# Designing an antibody against a GFA family protein

How can one binder suit a surface where prolines and other nonpolar residues lie among charged side chains, hydroxyls and backbone groups? Nonpolar patches need a close fit, while polar groups need partners to replace the water they lose. This site on a GFA family protein from Burkholderiales poses both problems to an antibody Fv. All structures and binding outcomes here come from computation, not measurement.

Target: MRFAAEIDLAAPSLRCNCSFCLKVRCWASHVPPSAFRLLSGEADLSEYRFGAGRERHYFCRHCGVRPFGRGDSPRSGPFVGISVNCLDDASAAELARVPVTFVDGWHDVWDTPPQETRHL

Starting design: VH: QVQLVESGGGSVQPGRSLRLSCEASGFDFKYYSMHWVRQPPGKGLEWVSSISSDGKNTAYADSVKGRFTISRDNARNSLYLQMNSLRLEDTAFYYCAKPGDYPYGIAEGLQYWGQGTLVTVSS VL: QSVLTQPPSASGTPGQRVTISCSGSSSDSDNYLIYWYQQLPGTAPKLLIYRNNKRQSGVPDRFSGSRSGTSASLAISGLRSEDEADYYCAAVDIRIRLTEVFGTGTKVTVL

Numbering runs sequentially along each chain, not by an antibody convention. Each variant is built on the running best, initially the starting design, and compared with it.

## Heavy-chain Y to L at position 32

Does this CDR-H1 substitution hurt binding?

Prediction: Yes, it hurts. Heavy-chain Y32 packs against target R75, whereas the leucine variant has no reliable pose. An aromatic face may suit arginine's flat, charged group better than an aliphatic branch does. Y32 stays.

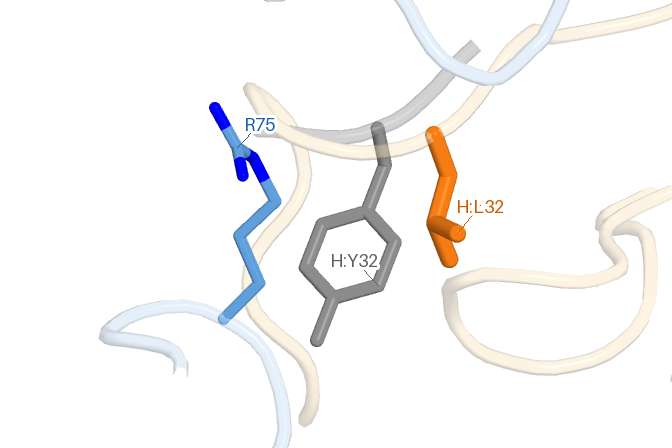
Heavy-chain Y to L at position 32 beside target R75, with the old side chain gray, the new one orange and target residues blue. These views use one predicted model apiece and draw its polar contacts as dashes; the text goes by what most predictions agree on, which may be fewer bonds.

## Light-chain L to V at position 98

Is there any binding benefit from valine here in CDR-L3?

Prediction: None; it is a liability. Light-chain L98 rests against target T112. Valine may be too short to reach it, though the variant's placement is too uncertain to tell. L98 stays.

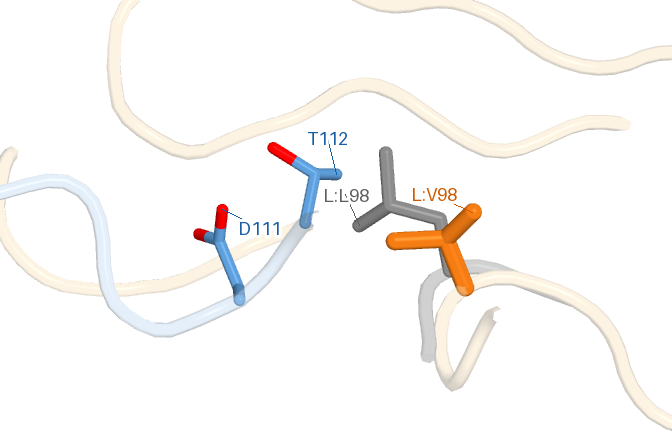
Light-chain L to V at position 98, near target D111 and T112.

## Heavy-chain S to T at position 33

Does this CDR-H1 substitution help, hurt or do neither?

Prediction: Roughly neutral. Heavy-chain S33 only grazes target D111. Threonine keeps the hydroxyl and adds a methyl, but without a dependable pose its contacts are unknown. S33 stays.

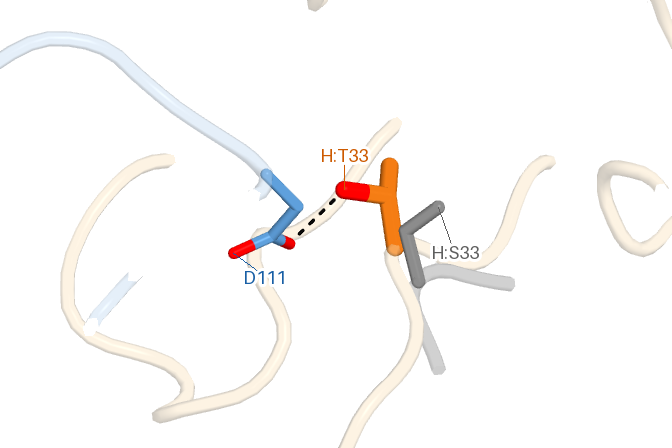
Heavy-chain S to T at position 33, near target D111.

## Heavy-chain N to L at position 57

How does leucine here in CDR-H2 look for binding?

Prediction: Poor; binding deteriorates. Heavy-chain N57 packs against target T112 and hydrogen-bonds to it. Leucine is similar in size but its side chain cannot hydrogen-bond, a plausible cost, although the variant cannot be placed with confidence. N57 stays.

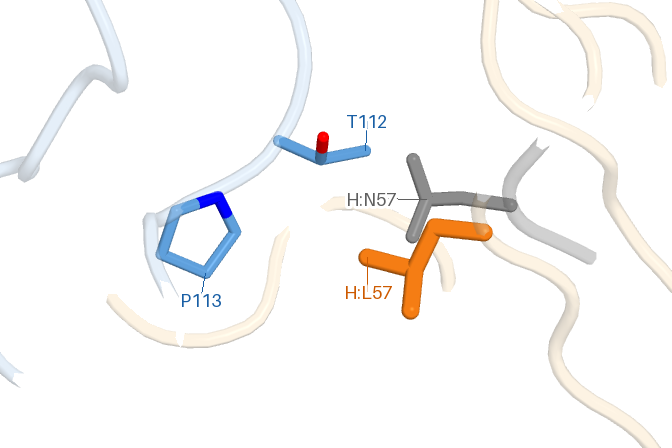
Heavy-chain N to L at position 57, near target T112 and P113.

## Light-chain I to V at position 94

Does shortening this CDR-L3 side chain hurt binding?

Prediction: No, binding is essentially unchanged. Light-chain I94 packs against target P12, P99 and T101, and its backbone hydrogen-bonds to T101. Valine keeps that bond and the P12 packing, suggesting that the other packing matters less. With no gain, I94 stays.

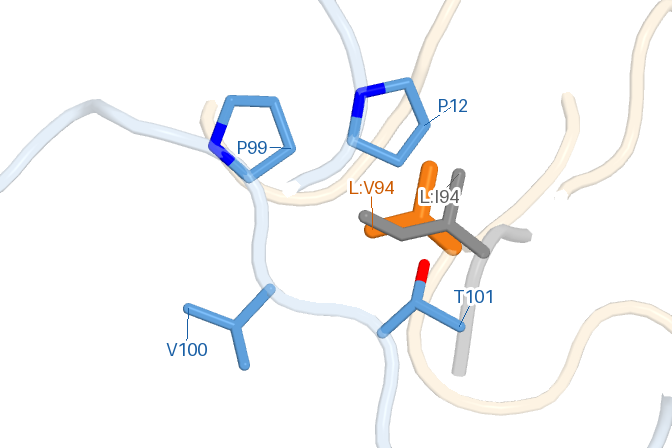
Light-chain I to V at position 94, with target P12, P99, V100 and T101.

## Light-chain N to Y at position 31

Is there any binding benefit from tyrosine here in CDR-L1?

Prediction: Yes, a benefit. Light-chain N31 has no lasting target contact, while tyrosine reaches target P99 and V100, nonpolar partners for its broad ring. Light-chain I94 gives up target P99, but light-chain D30 gains a salt bridge to target R97 and heavy-chain I106 meets target L14. The new nonpolar coverage probably contributes to the gain. This variant becomes the running best.

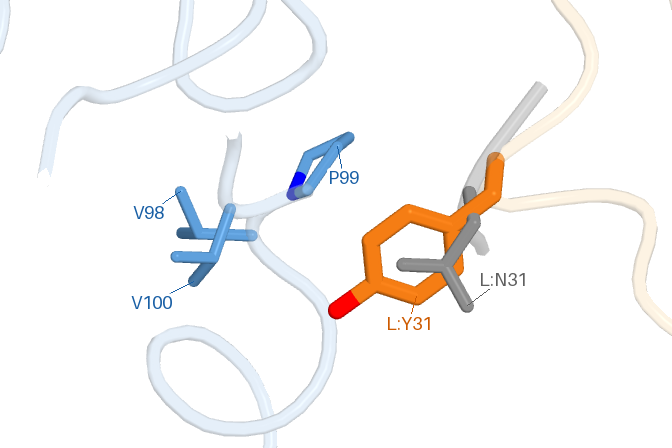
Light-chain N to Y at position 31, with target V98, P99 and V100.

## Light-chain L to F at position 33

Does this CDR-L1 substitution help, hurt or do neither?

Prediction: It helps. Both leucine and phenylalanine pack against target P12, but an aromatic face may fit the proline ring better. Elsewhere, heavy-chain D54 gains packing on target V109, and light-chain R97 loses a hydrogen bond to the target W110 backbone. F33 joins the running best.

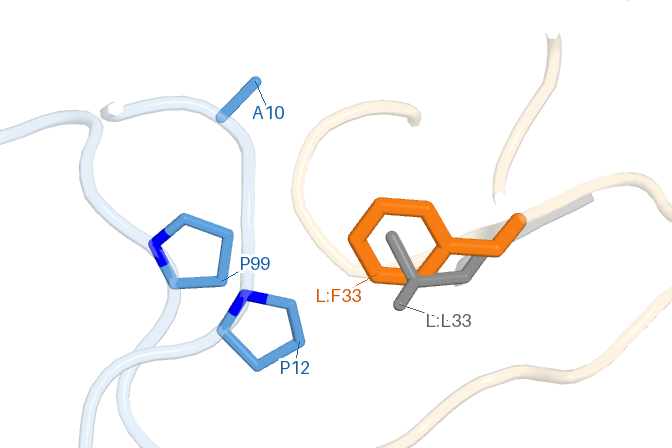
Light-chain L to F at position 33, with target A10, P12 and P99.

## Heavy-chain S to N at position 52

How does asparagine here in CDR-H2 look for binding?

Prediction: Promising; binding improves. Heavy-chain S52 only brushes target D111 and T112, whereas the longer asparagine hydrogen-bonds to T112. Heavy-chain Y102 also gains packing on target L14 and R75 and a bond from its backbone to target S76, so the benefit may be partly indirect. N52 is carried forward.

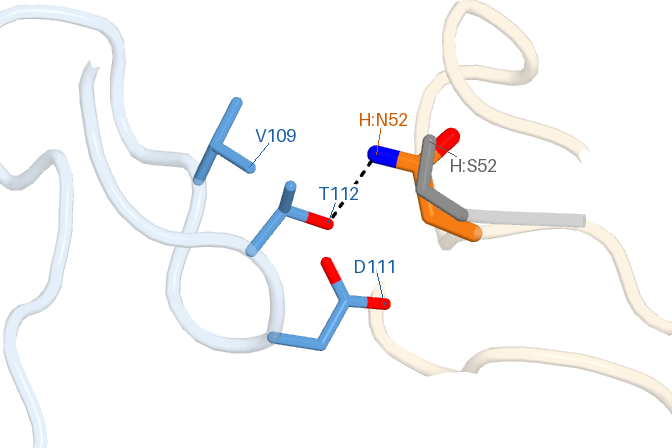
Heavy-chain S to N at position 52, with target V109, D111 and T112.

## Heavy-chain D to N at positions 54 and 101

Do these paired CDR-H2 and CDR-H3 substitutions hurt binding?

Prediction: No, together they help. Local contacts hardly change: heavy-chain residue 54 still packs on target V109, and residue 101 still grazes target R75 and S76. Heavy-chain Y31 gains packing on target D108 and W110. Heavy-chain Y102 trades packing on target L14 and R75 for a hydrogen bond to the target P12 backbone, and heavy-chain N57 loses its packing on target T112.

Removing negative charge may ease the approach to target D108 and D111, but neither substitution can be credited alone. Both join the running best.

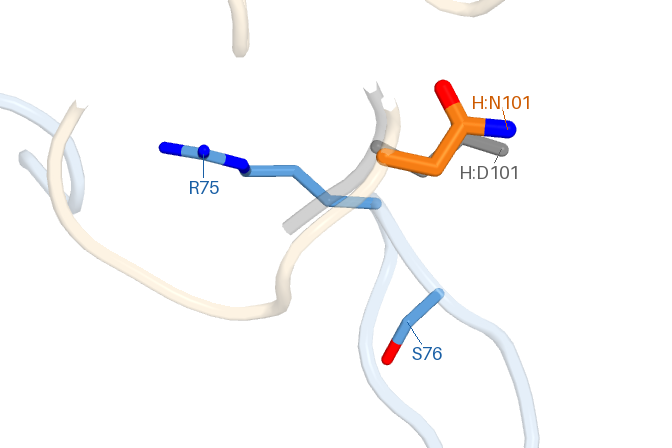
Heavy-chain D to N at position 101, near target R75 and S76.

## Light-chain Y to R at position 31

Is there any binding benefit from arginine here in CDR-L1?

Prediction: None; binding suffers. In the running best, light-chain Y31 packs on target P99 and V100 and hydrogen-bonds to the V100 backbone. Arginine, like the original asparagine, holds no stable contact, suggesting that the ring matters. The pose shifts: light-chain F33 and R95 pick up target P99 and V100, but heavy-chain Y31 loses target D108 and W110. Tyrosine stays.

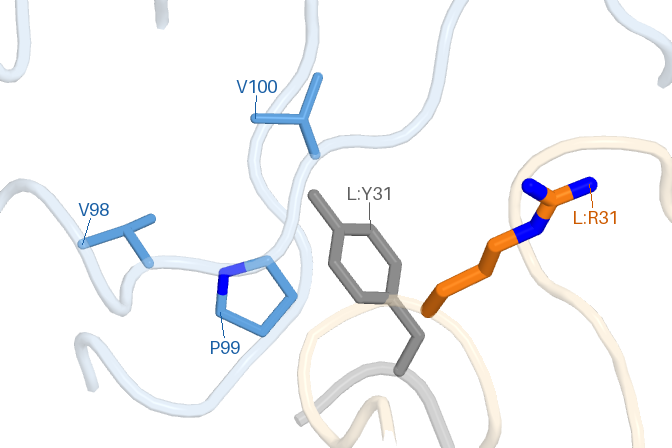
Light-chain Y to R at position 31, with target V98, P99 and V100.

## Heavy-chain D to W at position 28 and N to Q at position 57

Does this CDR-H1 and CDR-H2 pair help, hurt or do neither?

Prediction: It hurts. Heavy-chain D28 has no persistent contact, and tryptophan only skims target P74. Glutamine packs on target T112, which heavy-chain N57 now merely grazes. However, heavy-chain Y31 loses target W110, and heavy-chain Y102 leaves target P12 and bonds to the target H30 backbone instead. Those losses may outweigh the gains, but neither substitution can be singled out. Both are dropped.

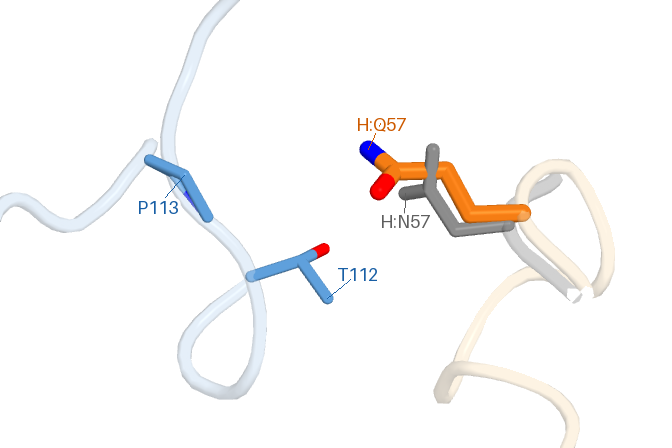
Heavy-chain N to Q at position 57, near target T112 and P113.

## Heavy-chain P to I at position 103

How does isoleucine here in CDR-H3 look for binding?

Prediction: Very poor; binding deteriorates sharply. Heavy-chain P103 packs against target H30 and S76, while isoleucine keeps no regular contact. Heavy-chain Y31 also loses target D108 and W110. Proline restricts the backbone and may hold the loop in a shape that isoleucine cannot maintain. P103 stays.

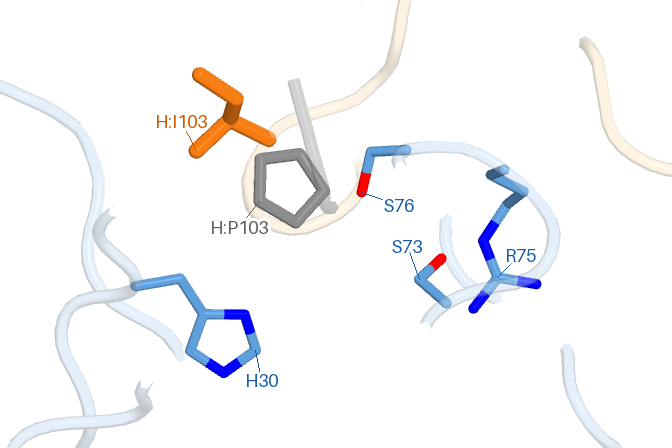
Heavy-chain P to I at position 103, with target H30, S73, R75 and S76.

## Light-chain I to T at position 94

Does threonine here in CDR-L3 hurt binding?

Prediction: Yes, severely. Light-chain I94 packs on target P12, and the threonine variant yields no trustworthy pose. Valine, nearly the same shape, was tolerated in an earlier background, so the likely problem is a hydroxyl in a nonpolar spot. I94 stays.

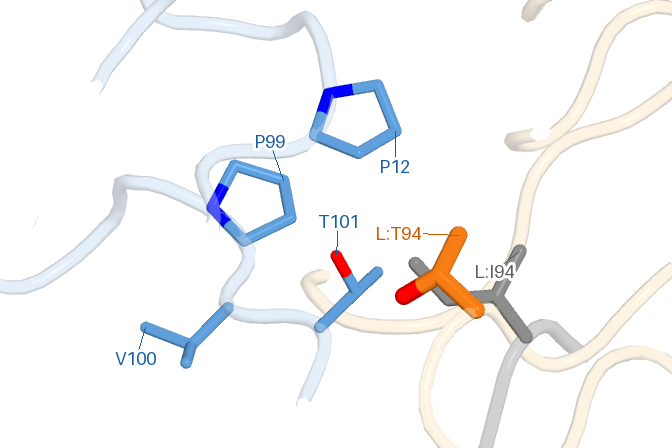
Light-chain I to T at position 94, with target P12, P99, V100 and T101.

## Heavy-chain Y to G at position 102

Is there any binding benefit from glycine here in CDR-H3?

Prediction: None; it is a liability. Heavy-chain Y102 packs on target P12 and hydrogen-bonds to its backbone, while its own backbone bonds to target R75. Glycine only brushes target R75 and S76, and heavy-chain Y31 loses target D108 and W110. Losing the ring and loosening the loop probably outweigh the contacts gained elsewhere. Y102 stays.

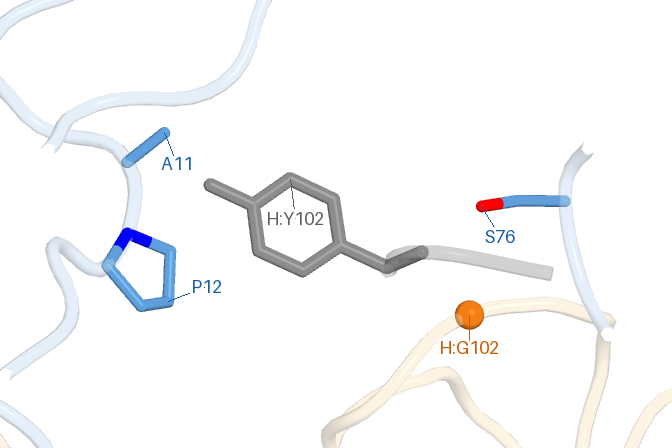
Heavy-chain Y to G at position 102, with target A11, P12 and S76.

## Heavy-chain N to Y at position 101

Does this CDR-H3 substitution help, hurt or do neither?

Prediction: It hurts badly. Heavy-chain N101 lightly touches target R75 and S76. Tyrosine packs on S76, and light-chain R51 gains a salt bridge to target D8, yet heavy-chain Y31 again loses target D108 and W110. Bulk here may disturb the binder's seating, though the contacts do not explain so large a drop. N101 stays.

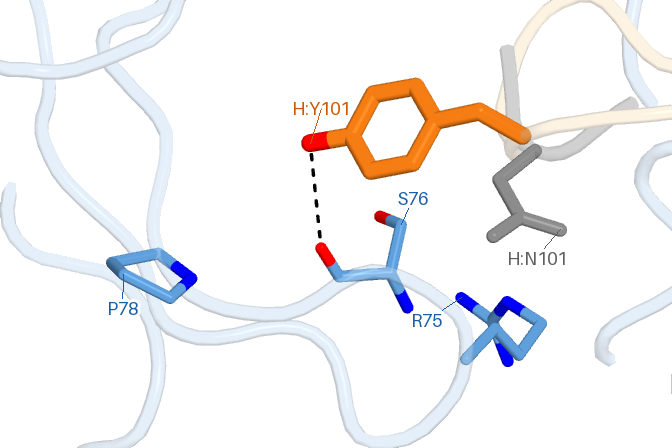
Heavy-chain N to Y at position 101, with target R75, S76 and P78.

## The overall best design

The best design carries light-chain N to Y at position 31 and L to F at position 33, plus heavy-chain S to N at position 52 and D to N at positions 54 and 101. It is predicted to bind far better than the start, with moderate confidence in the modelled interface.

Final design: VH: QVQLVESGGGSVQPGRSLRLSCEASGFDFKYYSMHWVRQPPGKGLEWVSSINSNGKNTAYADSVKGRFTISRDNARNSLYLQMNSLRLEDTAFYYCAKPGNYPYGIAEGLQYWGQGTLVTVSS VL: QSVLTQPPSASGTPGQRVTISCSGSSSDSDYYFIYWYQQLPGTAPKLLIYRNNKRQSGVPDRFSGSRSGTSASLAISGLRSEDEADYYCAAVDIRIRLTEVFGTGTKVTVL

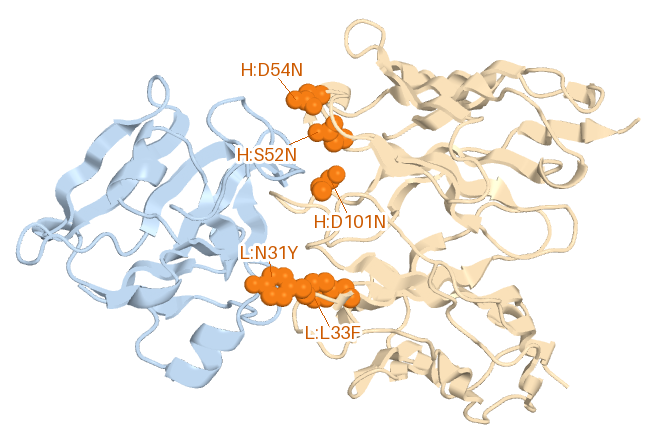
The final complex, with the target pale blue, the binder pale orange and side chains that differ from the start as orange spheres.

## What this target wants

The predictions favor rings and nonpolar side chains at the target's prolines. Light-chain Y31 covers target P99 and V100, while light-chain F33 and I94 and heavy-chain Y102 and Y104 gather around target P12. Heavy-chain Y31 and Y32 meet target R75, with Y31 also reaching target D108 and W110. Heavy-chain P103 fits against target H30 and S76.

Around target D111 and T112, they favor small, neutral hydrogen-bonding residues such as heavy-chain N52 and S53, with asparagine at heavy-chain 54 and 101 supported as a pair. Salt bridges join light-chain D30 to target R97 and light-chain K54 to target D8, though no variant tests them directly.

The predictions argue most strongly against polarity at light-chain 94, bulk at heavy-chain 101 and replacing heavy-chain P103. They also discourage removing the rings at heavy-chain 32 and 102 or light-chain 31, shortening light-chain L98 and placing leucine at heavy-chain 57.